Student: Which surface of the target, a glyoxalase from Mammaliicoccus, does this minibinder cover? Here are the sequences.

Target: MYQLKNWDHVQLSAPKGSEDKARYFYCNQLGFKEVEKPESLRGNGGVWFNINQIDLHIGIEEEFEPLKKAHPAINVENLDDLKEHLTNEKIEFKADNRFPDANRIHLLDPFGNRLEFIEKQ

Starting binder: YSEEERRLMNEQIVREVVANFEEIKQEIRALLGEEEAERAIKTLSGYLDEAEALVEAGDHAGFLSVMAAFFDEQMEVNREVDARRRAQ

Co-folded model of the target and the binder:
């Protein structure tokens, strides 16, 4: 009998040549750590990141166009502190507090991928 | 982040970008014309020199602005290099 468990990773895409820009945003500004790709995949471009139990892959896609609604959501502790940090980094975000048991924000990464950060009460 | 933590993080990313830029210079010179390659390298190097100075000065707002300009130019240059490689 098989059992589905948890997400192994989320992959988002970016234009060719985006690796340093992704490192700047995800590592420098958001605090992820870069992890090495398997040797067999190093020639494909892109960059892999990790923070805690979150594995995020930025893959290179020719003719990339970001999706407008589809997005991952990340649980965050201390969402107000994240908002202050994003403001200091000049990263725009939109808050949405319409959920009765959660506060959340949405933002775009440098490539137009939508990200959600959510703090459940 | 504290001011010092932010400065150290900014310093680290500039070092990483500079190191990667050395490899990119080889491609720029190989694939763009001599005059175009020199102009692109000078422009990109200028942004990185300015970024280093802004890190040292503790000017984070200026740093954010210069890094945005650097990445915009880098992406344009990468598109030009990639187009030339595909044409070969």
């Amino acid at each position: 009998m098989y059992q589905l468990k948890n997400w192994d990773h989320v992959q988002l895409s970016a234009p060719k040549g985006s690796e340093d820009k992704a490192r700047y945003f995800y590592c420098n500004q958001l605090g992820f750590k870069e992890v090495e790709k398997p040797e067999s995949l190093r020639g494909n471009g892109g960059v892999w990141f990790n923070i805690n139990q979150i594995d995020l892959h930025i893959g290179i896609e020719e003719e990339f166009e970001p999706l407008k609604k589809a997005h991952p959501a990340i649980n965050v502790e201390n969402l107000d502190d994240l908002k202050e940090h994003l403001t200091n980094e000049k990263i725009e975000f939109k808050a949405d507090n319409r959920f009765p048991d959660a506060n959340r924000i949405h933002l775009l990464d440098p490539f137009g991928n939508r990200l959600e950060f959510i703090e459940k009460q | 982040y504290s001011e010092e933590e932010r400065r150290l993080m900014n310093e680290q990313i500039v070092r990483e970008v500079v190191a990667n830029f050395e490899e990119i210079k080889q491609e720029i010179r190989a694939l763009l014309g001599e005059e175009e390659a020199e102009r692109a390298i000078k422009t990109l190097s200028g942004y990185l020199d300015e970024a280093e100075a802004l890190v040292e000065a503790g000017d984070h707002a200026g740093f954010l602005s210069v890094m945005a300009a650097f990445f915009d130019e880098q992406m344009e240059v990468n598109r030009e290099v990639d187009a030339r490689r595909r044409a070969q």

Tutor: Mainly the target helix bearing Asp20, Lys21, Arg23, Tyr24 and Asn28, the preceding loop from Pro15 to Gly17, and a patch around His85, Glu89 and Lys90. The binder meets them with its first and third helices. All structures and binding outcomes here are computer predictions rather than measurements.

Student: The starting binder is the current lead, then. What does Arg6Met do to it?

Tutor: It is predicted to bind far more weakly, and no reliable pose emerges. Arg6, in the first helix, only grazes the target's Asn88 and Glu89. Its positive charge may matter near that glutamate, though such light contact hardly explains so large a loss.

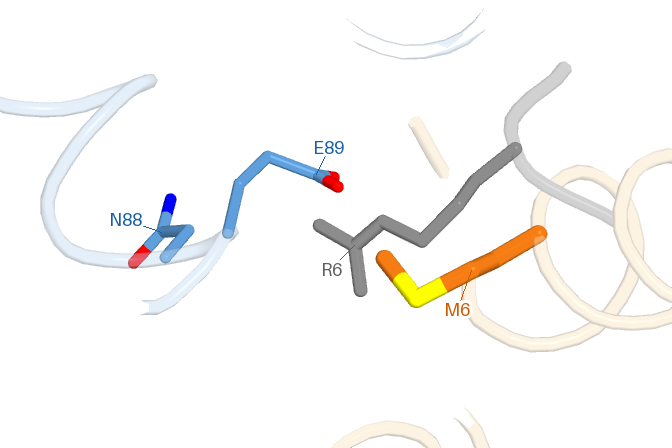
Arg6Met near the target's Asn88 and Glu89, with the old side chain gray, the new one orange and target residues blue. Dashes in these pictures mark polar contacts in a single prediction; the text counts only contacts that most of the models share.

Student: And Asn20Thr, further along that helix?

Tutor: Predicted binding is about the same, so the lead stands. Asn20 hydrogen-bonds to the target's Asp20 and packs against it. Threonine loses the packing but keeps a hydrogen bond, suggesting that either small donor serves.

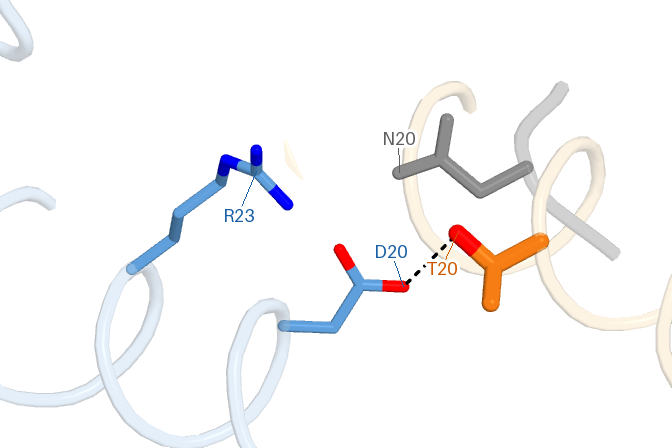
Asn20Thr with the target's Asp20 and Arg23.

Student: What about Met75Ile, in the third helix?

Tutor: This design is expected to bind much more weakly and is dropped. Met75 rests on the target's Pro15 and Gly17. Isoleucine is shorter and branched, so it may fit that loop less well in this design, but there is no dependable pose to check.

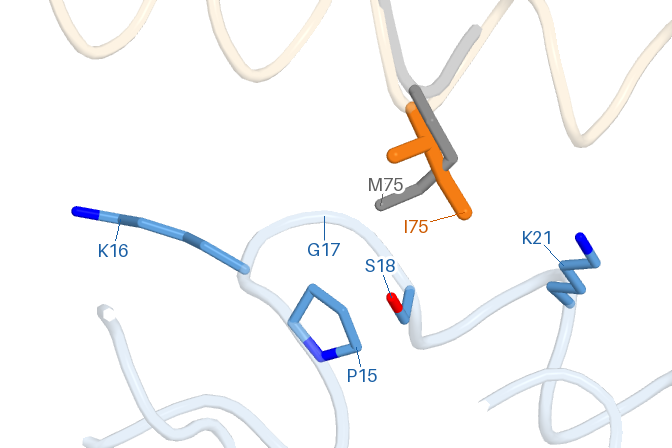
Met75Ile beside the target's Pro15, Gly17 and Ser18.

Student: How does Leu64Arg fare?

Tutor: It is predicted to bind far more tightly and becomes the current lead. Like the leucine, Arg64 in the third helix packs against the target's Glu89 and Lys90. Meanwhile, the binder's Arg6 gains a salt bridge to Glu89, and its His60 loses a hydrogen bond there. Arginine plausibly suits this exposed patch by combining a long stem for packing with a charge that complements the glutamate.

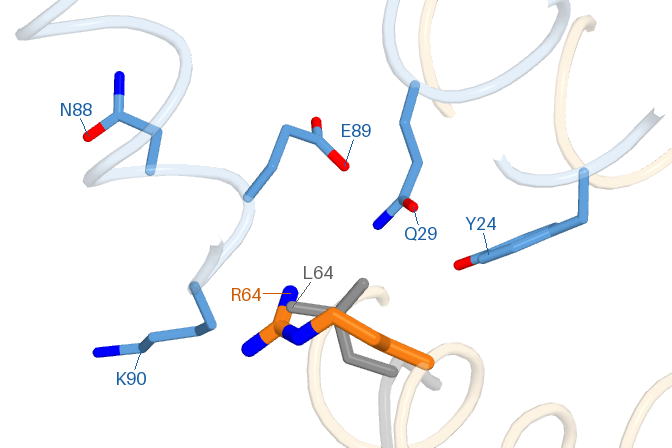
Leu64Arg beside the target's Glu89 and Lys90.

Student: Next is Ile13Phe/Phe21Leu/Met75Ile.

Tutor: The combination is predicted to bind more tightly, and all three replacements are carried forward. In the first helix, Phe13 covers the target's Arg23 and Tyr24 as isoleucine does, but offers a broad aromatic face. Binder position 21 has no lasting target contact either way. Ile75 gives up methionine's packing and merely brushes the target's Lys16, Gly17, Ser18 and Lys21.

Elsewhere, the binder's Gln74 gains packing and a hydrogen bond with target Asp20, Asn78 settles against target Gly17, and Met67 leaves target Tyr24. No single replacement can take the credit. Since Met75Ile alone does so poorly in the starting binder, its effect seems to depend on the surrounding sequence.

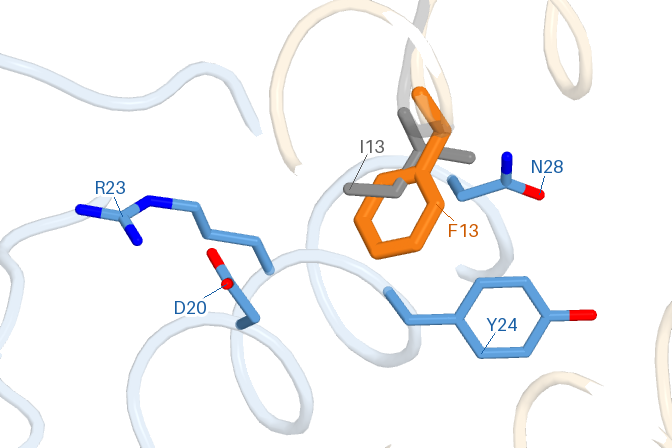
Ile13Phe with the target's Asp20, Arg23, Tyr24 and Asn28.

Student: What happens with Met9Asp/Phe63Asn/Ile75Gln?

Tutor: The prediction is that it binds more weakly, so the lead is unchanged. Met9 packs on the target's Asn28, which aspartate scarcely reaches. Phe63 lies against target Tyr24, while asparagine makes no stable contact. Gln75 does gain a hydrogen bond to target Lys21, but the binder's Gln74 loses its bond to Asp20. Other contacts shift too. Lost nonpolar packing may outweigh the polar gains, though this step cannot separate the replacements.

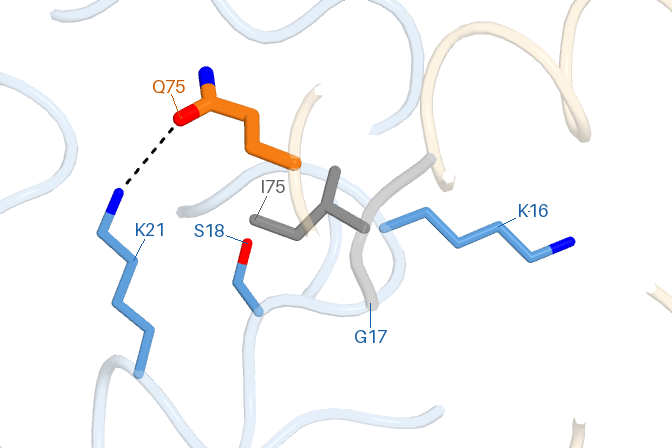
Ile75Gln with the target's Lys16, Gly17, Ser18 and Lys21.

Student: And Asp72Leu?

Tutor: That is predicted to bind far more weakly and is set aside. Asp72, in the third helix, just touches the target's Lys21, and leucine holds no contact. Charges attract over a distance, so the carboxylate may contribute more than its light touch suggests.

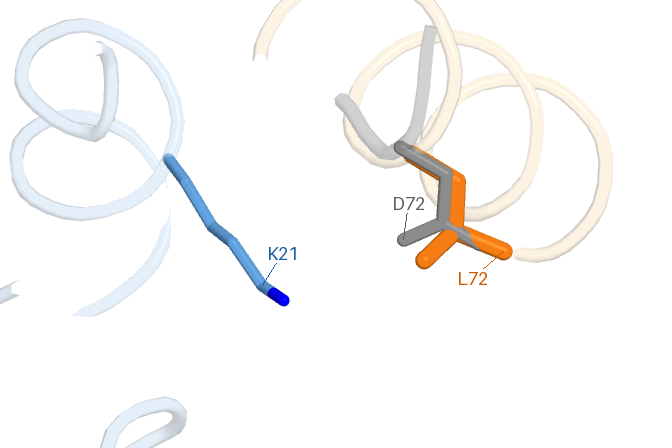
Asp72Leu near the target's Lys21.

Student: What does the step to Asn78Ala give?

Tutor: A design predicted to bind more tightly, which takes over as the current lead. Asn78 packs on the target's Gly17, whereas alanine packs on Lys16. Alanine favors a helix and has no polar group to strip of water, and either property could help here. The binder's Phe13 also gains contact with target Asn28 while its Asn10 loses a hydrogen bond there, but that exchange accompanies Asp72Leu too, so it is a poor explanation.

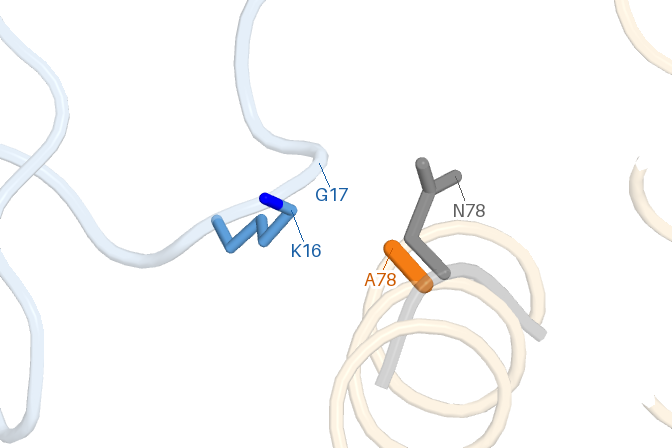
Asn78Ala beside the target's Lys16 and Gly17.

Student: And Ala78Asp, at the same position?

Tutor: It is expected to bind more weakly, so alanine stays. Aspartate shifts the contact from the target's Lys16 back to Gly17, with no salt bridge to the lysine. New hydrogen bonds from the binder's Arg6 and Asn10 to target Asn28 do not compensate. Like asparagine, aspartate is a modest helix former with a polar group near the backbone, which may be awkward against this loop.

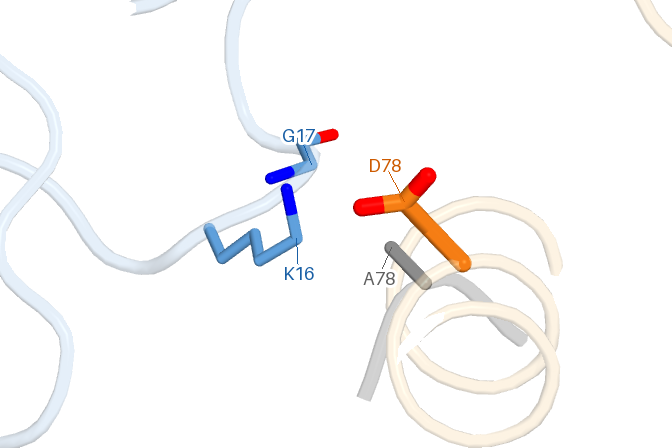
Ala78Asp beside the target's Lys16 and Gly17.

Student: How about Gln26Ile/Lys42Ala/Asp82Ser?

Tutor: Predicted binding barely moves, and none is kept. Binder positions 26 and 42, in the first and second helices, make no regular target contact before or after. Asp82 forms a salt bridge with the target's Lys16 but also lies near the like-charged Glu62. Serine keeps the packing on Lys16 and removes both charge interactions. The binder's Phe63 also slips off target Tyr24, with no evident net cost.

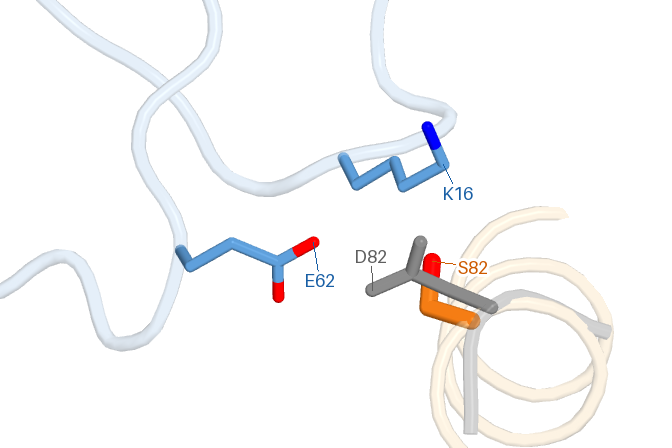
Asp82Ser with the target's Lys16 and Glu62.

Student: What about Arg84Gln?

Tutor: It is predicted to bind about as well as the current lead, which stays. Neither side chain engages the target from this spot late in the third helix, so the charge appears dispensable.

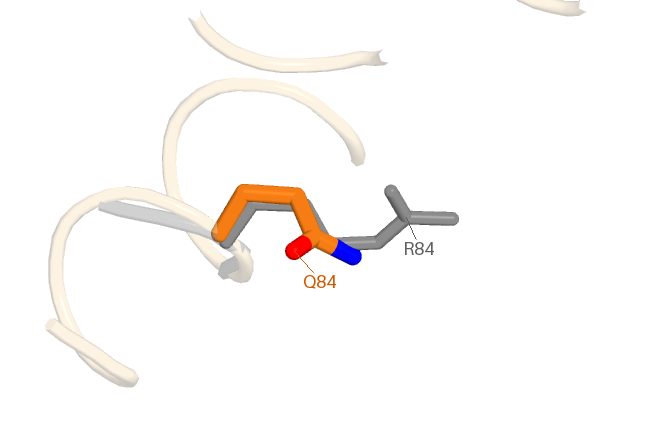
Arg84Gln, with no target residue close enough to be drawn.

Student: And Arg86Lys?

Tutor: Predicted binding is essentially level, and Arg86 is retained. Both side chains form a salt bridge with the target's Glu62, so either positive group seems adequate.

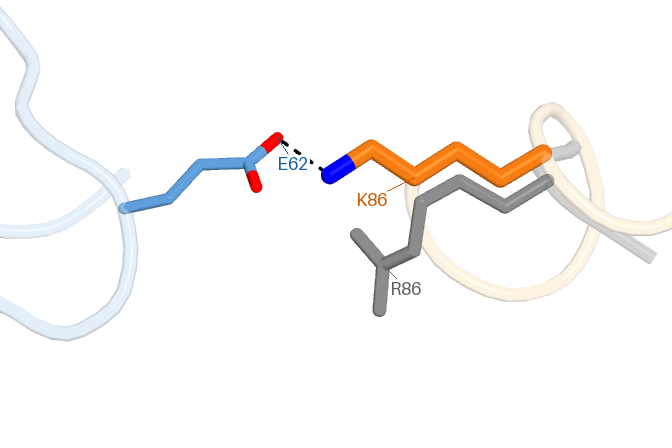
Arg86Lys with the target's Glu62.

Student: What does Asp82Ser do by itself?

Tutor: It leaves predicted binding much as it is, so the lead keeps Asp82. Serine again packs on the target's Lys16 without the salt bridge. Losing that attraction may be offset by relieving the repulsion from target Glu62, so a salt bridge has to be judged together with its neighbors.

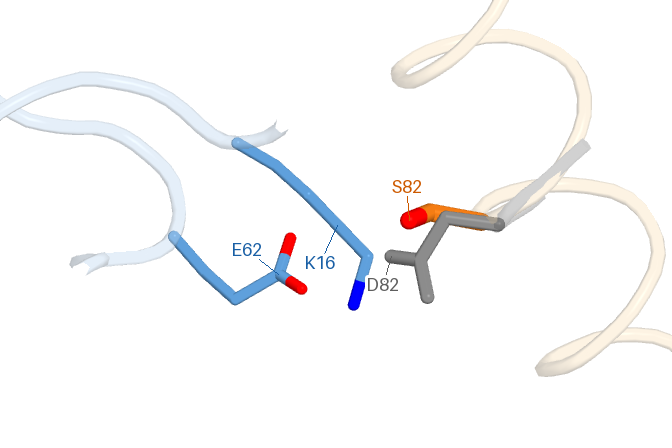
Asp82Ser alone, with the target's Lys16 and Glu62.

Student: And Tyr1Arg, at the binder's N-terminus?

Tutor: There is no appreciable predicted change, and tyrosine remains. Tyr1 packs against the target's His85, which arginine only skims. This contact from a terminal loop probably contributes little.

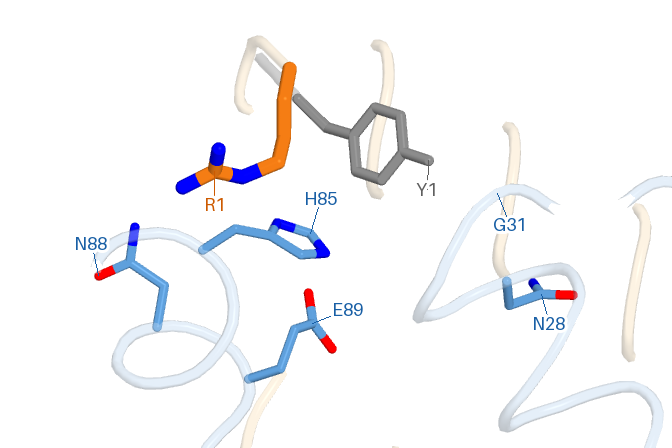
Tyr1Arg near the target's His85, Asn88 and Glu89.

Student: What comes of Phe71Gln/Ile75Asp/Asp82Tyr?

Tutor: The design is predicted to bind much more weakly, has no trustworthy pose and is discarded. In the current lead, Phe71 lies across the target's Asp20, Lys21 and Tyr24, Ile75 rests on Ser18, and Asp82 pairs with Lys16. Making the two nonpolar residues polar probably disrupts central packing, but the bulky tyrosine could contribute as well.

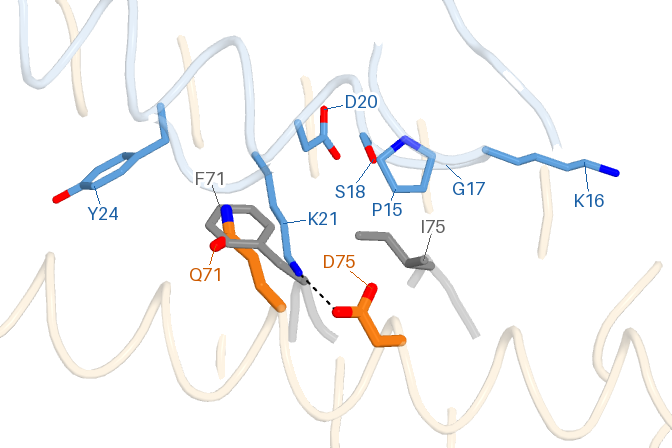
Phe71Gln and Ile75Asp with the target's Ser18, Asp20, Lys21 and Tyr24.

Student: And Ala78Arg?

Tutor: It is expected to bind about equally well, so Ala78 stays. Arginine packs on the target's Gly17 as well as Lys16, while the binder's Asp82 loses its packing on that lysine. Small size therefore seems unnecessary here. Alanine and arginine both favor helices and keep polar groups away from the base of the side chain, which may explain their advantage over asparagine and aspartate.

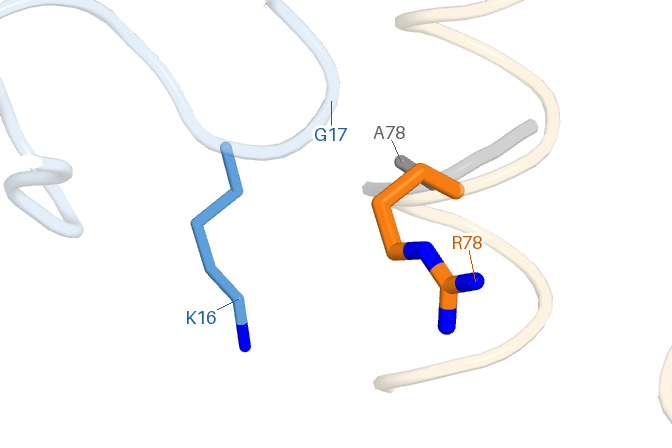
Ala78Arg beside the target's Lys16 and Gly17.

Student: Which design is best overall?

Tutor: The one carrying Ile13Phe/Phe21Leu/Leu64Arg/Met75Ile/Asn78Ala. It is predicted to bind far more tightly than the starting binder, with a confidently modelled interface.

Final binder: YSEEERRLMNEQFVREVVANLEEIKQEIRALLGEEEAERAIKTLSGYLDEAEALVEAGDHAGFRSVMAAFFDEQIEVAREVDARRRAQ

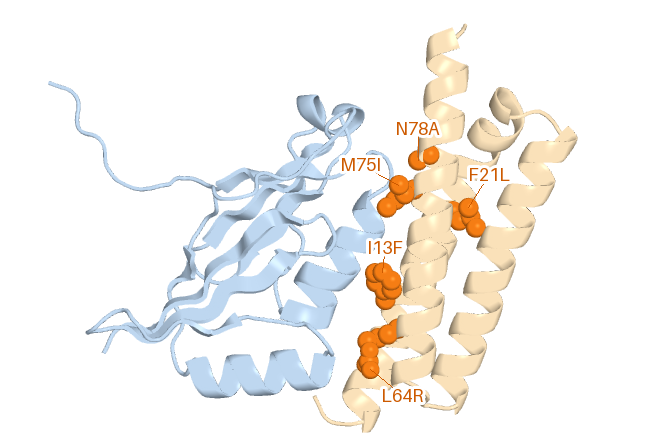
The whole final complex, with the target pale blue, the binder pale orange and side chains that differ from the start as orange spheres.

Student: So what does this target want from a binder?

Tutor: The predictions favor nonpolar packing along the target's helix, flanked by complementary charges. In the final model, the binder's Phe13, Phe63 and Phe71 gather around target Tyr24, with Met9 on Asn28, Val17 on Asp20 and Ile75 on Ser18. Binder residues Asn20 and Gln74 hydrogen-bond to target Asp20, and threonine also serves at binder position 20.

For charge, the predictions favor the binder's Arg6 and Asp72, which end up in salt bridges with the target's Glu89 and Lys21 respectively. Arginine at binder position 64 gives the largest predicted gain, although it is not among the final model's steady contacts and may act indirectly. Alanine or arginine suits binder position 78, while positions 1, 82, 84 and 86 tolerate the single replacements tried.

The predictions argue against nonpolar replacements for Arg6 or Asp72, asparagine or aspartate at position 78, and making several of the binder's packing residues polar at once. Position 75 needs care, since isoleucine is predicted to weaken binding greatly in the starting binder yet belongs to the best design.